Designing a minibinder against a clostridial phosphoserine phosphatase

The target is a phosphoserine phosphatase from an unclassified Clostridium, possibly just one domain of the protein. Its site comprises a strand near the N-terminus, the adjoining loops, and a largely hydrophobic helical surface on either side of that strand.

Target sequence: MKNLKLVCFDLDDTLIREIHSVMLPCILNGKEKEHSLIQEQEEKGLLDYISADYLRSELLLGLEECKIAQSFLEIAKPLKNIKSVVEALHEQNIKCIVITVGPKQVAKVVCDIWGFDYYYGSDYEVVEGVFTGKILNYIGAEQKIECLQDFCSQGDYNSN

Starting binder, 64 residues: GIIYLVDENGEIIDEMSPEAAAKSEDNEGLTEEDKAEIERLAAQGDILMAQIVRILRRALRRYN

The two are predicted to dock like this:
């Protein structure tokens, strides 16, 4: 008999709406217009989503990482009731994690706010607290299964 | 977004988006309390959360 022990949530269009995880830091860095141009090219089929993400990463150059946590709730549009859902899953001894194609730094803020057990996201490079505009380790949609398998390989997952 | 449901052995036992859950939907296995919770969330305008809760409640009834 199988028992549910882990729920893996996507971030964009699942926990937050409208302003996606990479758009939020672009707005904070004053690059909303440039983001819109990339989005238009992607919507026209002139850029695949991976190429578009690398261009969006360049828009983060110079942004302080700490500004994401400071401004997240002012800009983001999260679903209501996320915390009560996480608490209900924990009461049933079920872990919950976030796996996103977007910046891991945004996923971390989401975990810190709502109590998710872990997160995975693309490694947008930060050096001395400042984004460099590069992505060091990209997590595309096809890599999400590898992330959840990595989480399940941790030592205490099967300790029930 | 896709939500993955994983068992104690680390195996994916289901995957579903909130949109697919809304379309596939029967309320099979849901209690009247589950349905009321889902309706309350939808009435508050939290439509996406209502479908997420539907997915989770069906899984809890089916697997736990």
């Amino acid at each position: 008999m199988k028992n549910l022990k882990l729920v893996c949530f996507d971030l964009d269009d699942t926990l937050i709406r409208e302003i996606h995880s990479v758009m939020l830091p672009c707005i904070l860095n004053g690059k909303e217009k440039e983001h819109s141009l990339i989005q238009e090219q992607e919507e026209k089929g002139l850029l695949d989503y991976i190429s578009a993400d690398y261009l969006r990463s360049e828009l983060l150059l110079g942004l302080e990482e700490c500004k994401i946590a400071q401004s997240f709730l002012e800009i983001a549009k999260p679903l209501k009731n996320i915390k009560s859902v996480v608490e209900a899953l924990h009461e049933q001894n079920i872990k919950c994690i976030v796996i996103t194609v977007g910046p891991k730094q945004v996923a971390k803020v989401v975990c810190d706010i709502w109590g998710f057990d872990y997160y995975y996201g693309s490694d947008y490079e930060v050096v001395e607290g400042v984004f460099t505009g590069k992505i060091l380790n990209y997590i595309g949609a096809e890599q999400k299964i590898e992330c959840l398998q990595d989480f399940c390989s941790q030592g205490d997952y099967n300790s029930n | 977004g896709i939500i993955y449901l994983v068992d104690e052995n680390g195996e994916i036992i289901d995957e579903m988006s909130p949109e697919a859950a809304a379309k596939s939907e029967d309320n099979e296995g849901l209690t009247e309390e589950d349905k009321a919770e889902i309706e309350r969330l939808a009435a508050q305008g939290d439509i996406l959360m209502a479908q997420i809760v539907r997915i989770l409640r069906r899984a809890l009834r089916r697997y736990n």

All structures and outcomes here come from computational prediction, and nothing has been measured experimentally.

In the starting model, the binder's first strand pairs with the target's, with binder Y4, V6 and E8 making backbone hydrogen bonds to target C8, L6, K5 and N3. On one side, binder Y4 lies against target I145 and L148. On the other, the binder's third helix covers target V7, T14, L79, N81, I82 and V85. Each mutant is built on, and compared with, the working design, meaning the best one so far.

1. L5V shortens a leucine in the binder's first strand that rests against target L4 and V7. Predicted affinity decreases sharply. The valine still reaches L4 but loses V7, and binder L48 leaves target T14. Valine is generally comfortable in a strand, so the likely problem is reach: it is too short to fill the space over the target's strand.

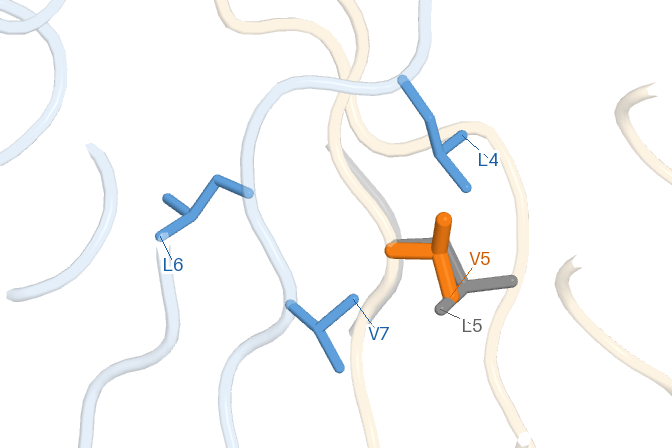
L5V beside target L4, L6 and V7, with the old side chain in gray, the new one in orange and target residues in blue. Throughout, dashed lines are the polar contacts of just the one model drawn; only those that persist from model to model count as bonds in the text.

2. I52A trims an isoleucine in the third helix that contacts target T14. The mutant ranks far worse. The alanine now sits against target V85, and binder L48 moves from T14 toward I82 and V85. Removing this much hydrophobic bulk probably leaves a gap, and the helix seems to settle differently as a result.

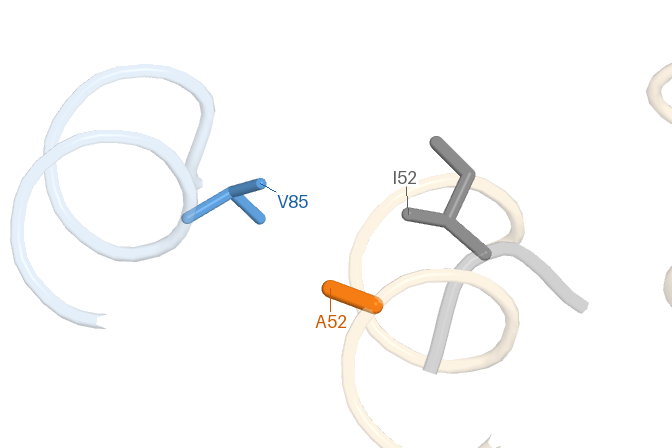
I52A near target V85, with the old binder laid onto the new pose.

3. I38V removes one carbon from a residue in the second helix that has no consistent contact with the target. Computed binding goes up, and V38 joins the working design. The valine also stays clear of the target, so the contacts do not explain the gain. A better fit within the binder itself is one possibility.

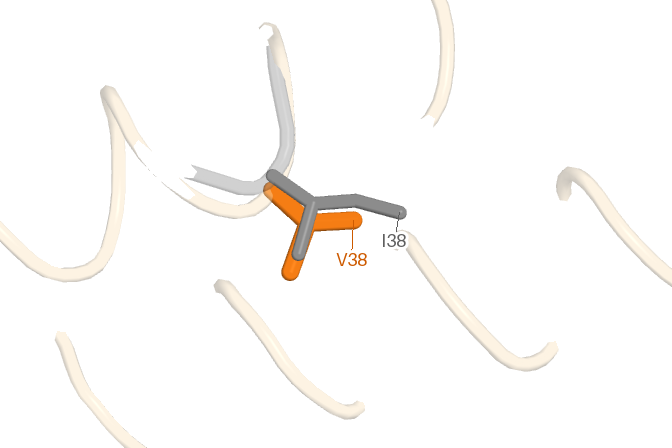
I38V, with no target residue near enough to draw.

4. L41I moves the branch point of a side chain in the second helix that only grazes target N81. The ranking is essentially unchanged, and the substitution is not kept. The isoleucine makes fuller contact with N81, and binder D46 gains a hydrogen bond to that residue's backbone. However, binder G1 and I52 lose target T14, and binder I12 loses I145, so gains and losses may simply cancel.

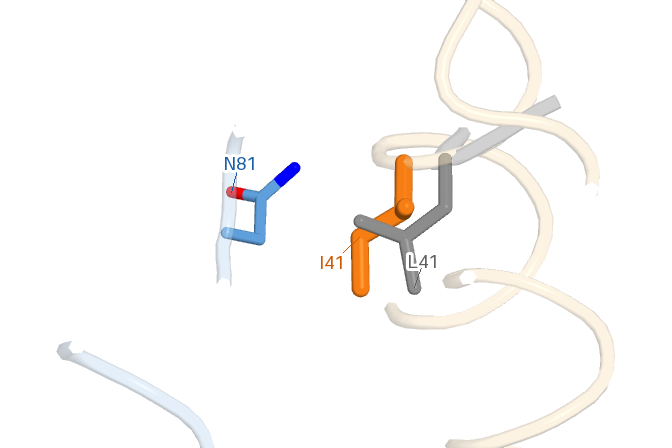
L41I next to target N81.

5. Y63W enlarges an aromatic residue at the end of the third helix, where the tyrosine lies against target K2. This mutant is much inferior by the score. The tryptophan still touches K2 and binder L60 picks up target Q92, while the same contacts with T14 and I145 disappear as in mutant 4. The contacts give no clear cause, though the larger ring may fit awkwardly beside the target's N-terminus.

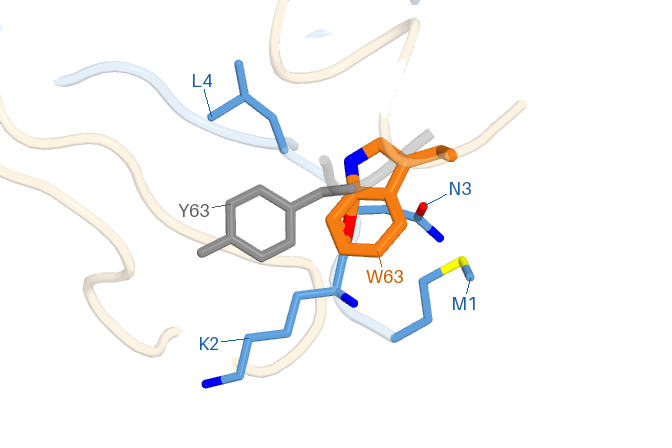
Y63W beside target M1, K2, N3 and L4, with the old binder laid onto the new pose.

6. E25S, N27L and Q51A replace two loop residues and one in the third helix, none of which regularly touches the target. Together they bring a large drop in predicted affinity. The new side chains make no lasting contact either, but binder I3 loses target T14 and binder L48 loses L79. The effect is presumably indirect, through the binder's conformation, and cannot be assigned to one substitution.

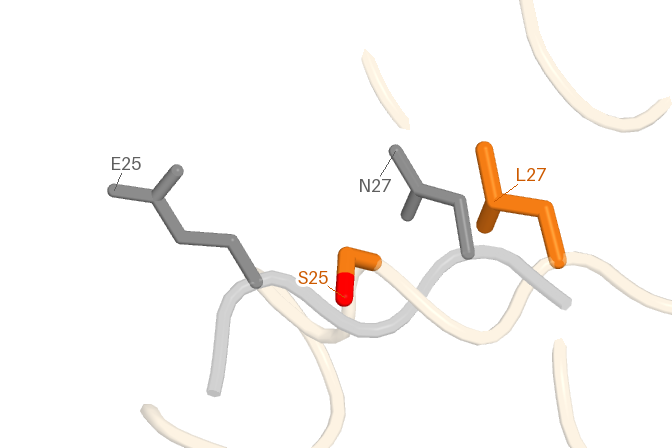
E25S and N27L, with no target residue within drawing range.

7. I2M puts a flexible, unbranched side chain just ahead of the first strand, where the isoleucine brushes target C8 and D10. Computed binding goes down. M2 makes a backbone hydrogen bond with D10, while binder G1 loses its bond to T14 and binder I12 loses I145. The new bond needs no methionine, since I2 forms it in several other mutants. Isoleucine's branching may better favor an extended backbone here.

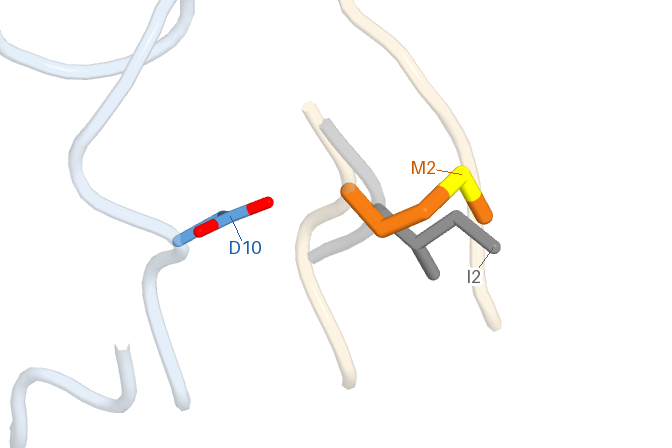
I2M alongside target D10.

8. I3F, Y4F and E8M alter the pairing strand and the loop after it. Binder I3 touches target F9 and T14, Y4 bonds to the C8 backbone and lies against C8, I145 and L148, and E8 hydrogen-bonds to the N3 backbone. The combination ranks far worse. The model cannot place the binder reliably, so there are no new contacts to interpret. Crowding by F3, loss of the tyrosine hydroxyl and loss of the glutamate could each contribute.

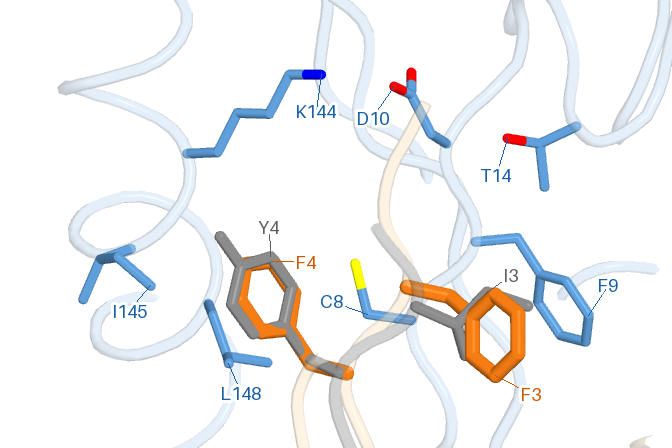
Y4F and I3F among target C8, F9, D10, T14, K144, I145 and L148.

9. I12P, I13N and N64L change the binder around its second strand and at its C-terminus. In the working design, I12 contacts target I145 and L148, I13 contacts K2 and L4, and N64 just reaches M1 and N3. Predicted affinity falls steeply, and the binding arrangement becomes uncertain. Proline may distort the approach to the strand, and asparagine is a poor partner for target L4, but the three substitutions cannot be separated.

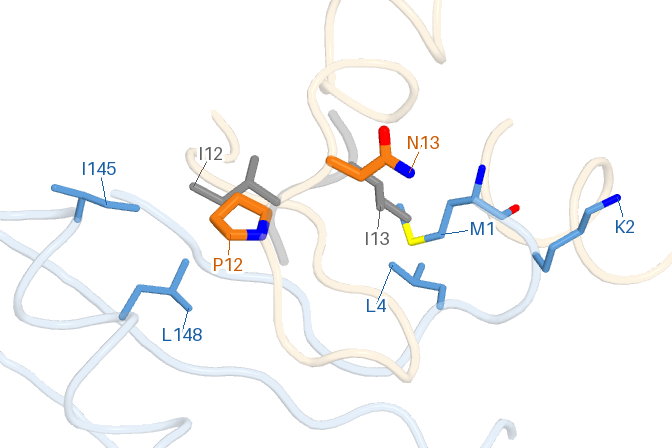
I12P and I13N near target M1, K2, L4, I145 and L148.

10. D7Q, E8D and L48Y touch both the strand and the third helix. Binder D7 hydrogen-bonds through its backbone to target Y157, E8 bonds with N3, and L48 leans on L79. The result is inferior by the score. Both backbone bonds survive, although D8 lacks glutamate's additional bond to N3. Y48 keeps L79, reaches T14, and hydrogen-bonds to R17 and the D13 backbone, while binder E19 forms a salt bridge with R17. These polar gains may not repay the cost of shedding water, and binder I3 and I52 both lose T14.

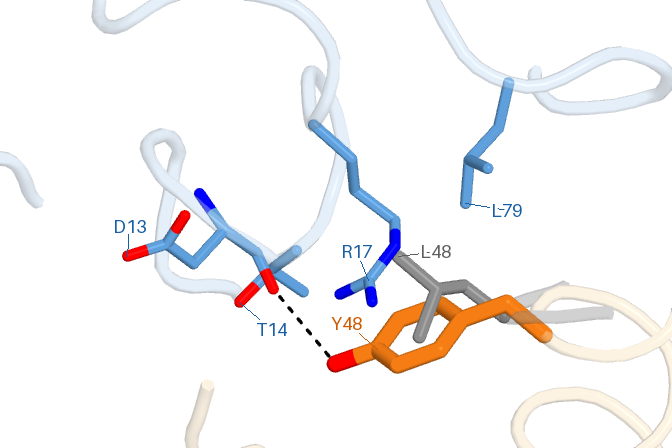
L48Y with target D13, T14, R17 and L79.

11. I12Q, I13K and Q44R replace the isoleucines that cover target I145, L148, K2 and L4, along with a glutamine in the second helix that skims K80 and N81. Computed binding drops a long way, and no dependable placement emerges. As in mutant 9, both isoleucines are gone, which suggests that at least one matters, although each mutant carries a third change. The new positive charges near target K2 and K80 may also be unfavorable.

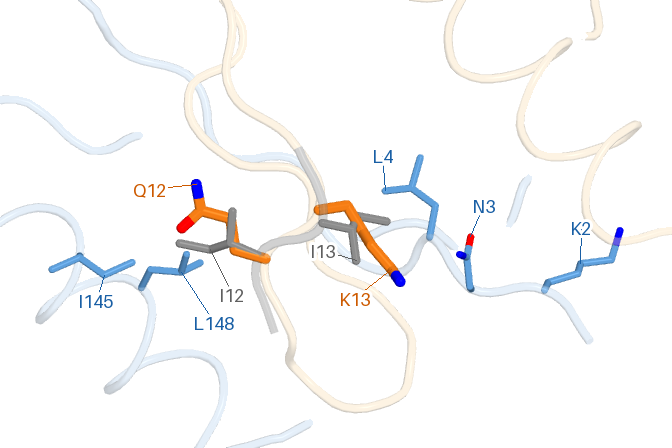
I12Q and I13K near target K2, N3, L4, I145 and L148.

12. M49K introduces a charge in the third helix, where the methionine nestles among target L79, N81, I82 and V85. The mutant ranks well below the working design. Lysine retains only N81, giving up all three hydrophobic partners, and a new salt bridge between binder D7 and target K2 does not compensate. Lysine is about as long as methionine, so the likely trouble is its charged tip in a nonpolar pocket.

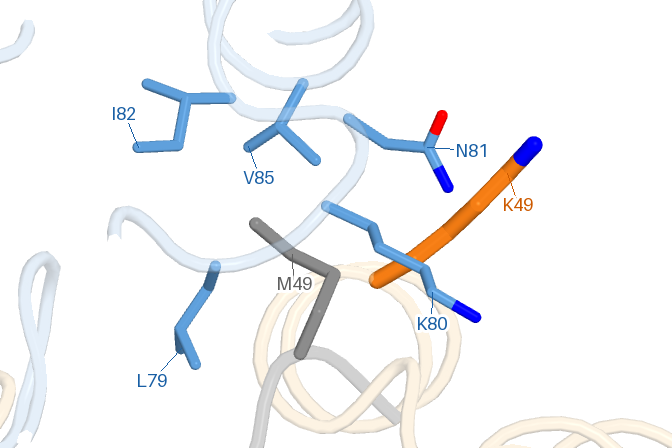
M49K facing target L79, K80, N81, I82 and V85.

13. L56M swaps one hydrophobic residue for another farther along that helix, where the leucine bridges target V7 and L89. Predicted affinity decreases greatly. Methionine keeps L89 but loses V7, and binder M49 loses L79. Leucine's forked end probably suits this gap better than a linear chain does. As with L5V, a large setback accompanies a lost contact with V7.

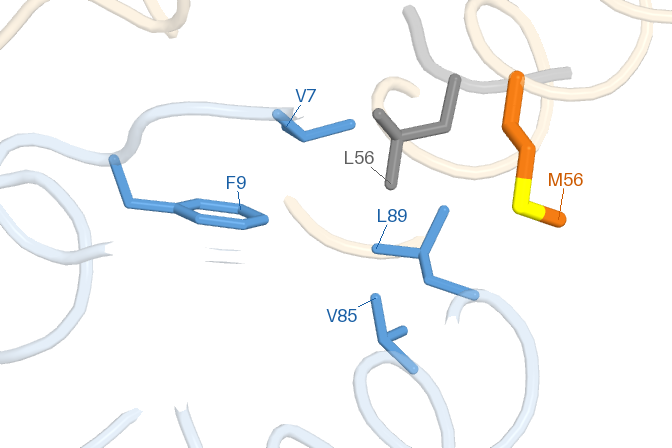
L56M among target V7, F9, V85 and L89.

14. N27L, L41I and Q51A bring together substitutions from mutants 4 and 6. Of the original residues, only L41 meets the target, lightly, at N81. This mutant ranks better, and all three join V38 in the working design. I41 sits against N81, while L27 and A51 stay off the target. Since L41I alone was neutral, the gain seems to need one or both of the others, perhaps through the binder's fold; alanine, for instance, favors helices. E25S becomes a suspect in mutant 6, though that mutant also lacked I41.

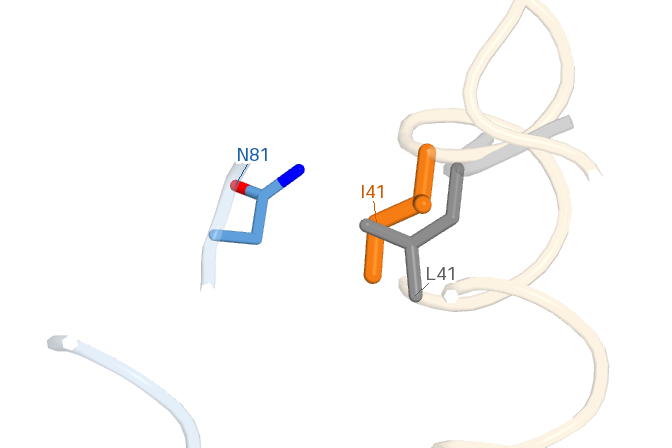
L41I against target N81.

15. Y4W, E8V and I12L change the tyrosine lying against target C8, I145 and L148, the glutamate bonded to N3, and the isoleucine touching L148. Computed binding goes down. W4 preserves the strand pairing and gains D10 and K144, but loses I145. V8 keeps the backbone pairing with N3 and touches K5, without glutamate's extra hydrogen bond, and L12 comes away from the target. Weaker coverage of I145 and L148 is a plausible cause, though no substitution is isolated.

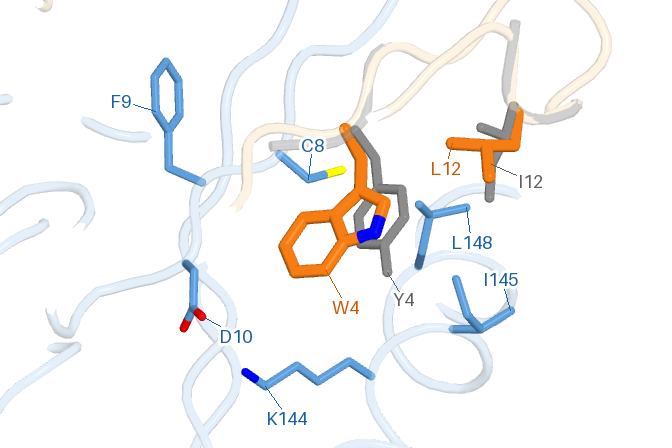
Y4W and I12L near target C8, F9, D10, K144, I145 and L148.

16. D46Y replaces an aspartate in the loop before the third helix, which contacts target L79 and K80 and hydrogen-bonds to N81 and the K80 backbone. The mutant is far inferior by the score. Tyrosine still touches K80 and N81 but makes neither hydrogen bond, and binder Q44 loses its own bond to K80. The ring probably disrupts a close polar network that needs a small side chain.

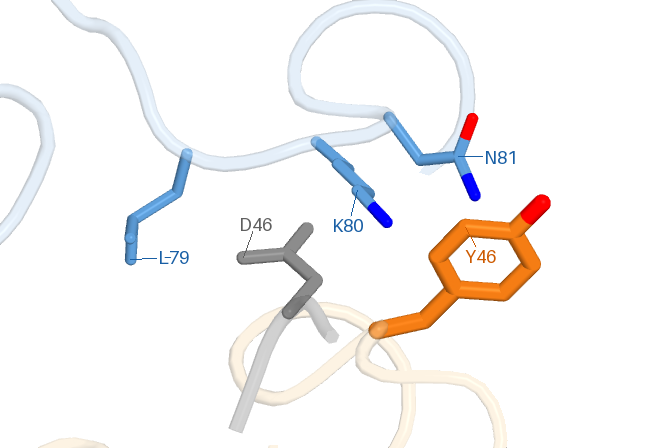
D46Y beside target L79, K80 and N81.

The best design overall is mutant 14, carrying N27L, I38V, L41I and Q51A. It ranks better than the start, and its interface is predicted with confidence.

Final sequence: GIIYLVDENGEIIDEMSPEAAAKSEDLEGLTEEDKAEVERIAAQGDILMAAIVRILRRALRRYN

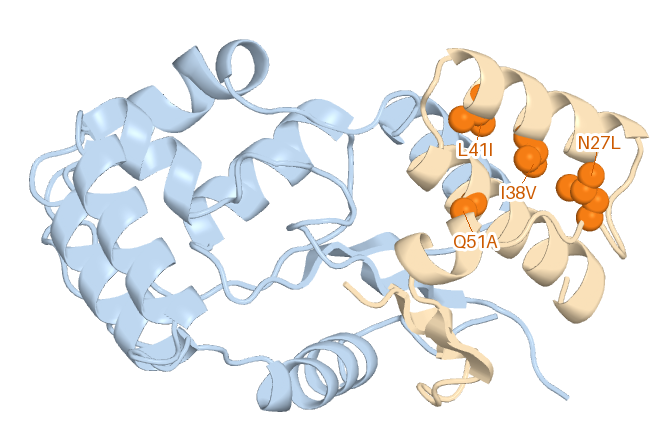
The whole final complex, with the target in pale blue, the binder in pale orange and the side chains that differ from the start as orange spheres.

The predictions favor a binder that pairs its first strand with target N3 through C8 and covers the hydrophobic surface on both sides. The clearest preferences are for leucine at binder positions 5 and 56, both reaching target V7, and methionine at 49, against L79, I82 and V85. Position 52 favors isoleucine over alanine, even though it has no regular target contact in the final model. Combined substitutions give weaker support for keeping I3 against target F9 and T14, Y4 and I12 against the I145 and L148 surface, and I13 against K2 and L4.

At target K80 and N81, the predictions favor a small hydrogen-bonding residue, binder D46, with Q44 alongside. They disfavor charge at position 49, shortening at 5 or 52, methionine at 2 or 56, and larger aromatic side chains at 46 or 63. Extra hydrogen bonds and salt bridges do not by themselves signal better predicted binding. The improvements leave the central contacts in place and come from changes at the rim or away from the target.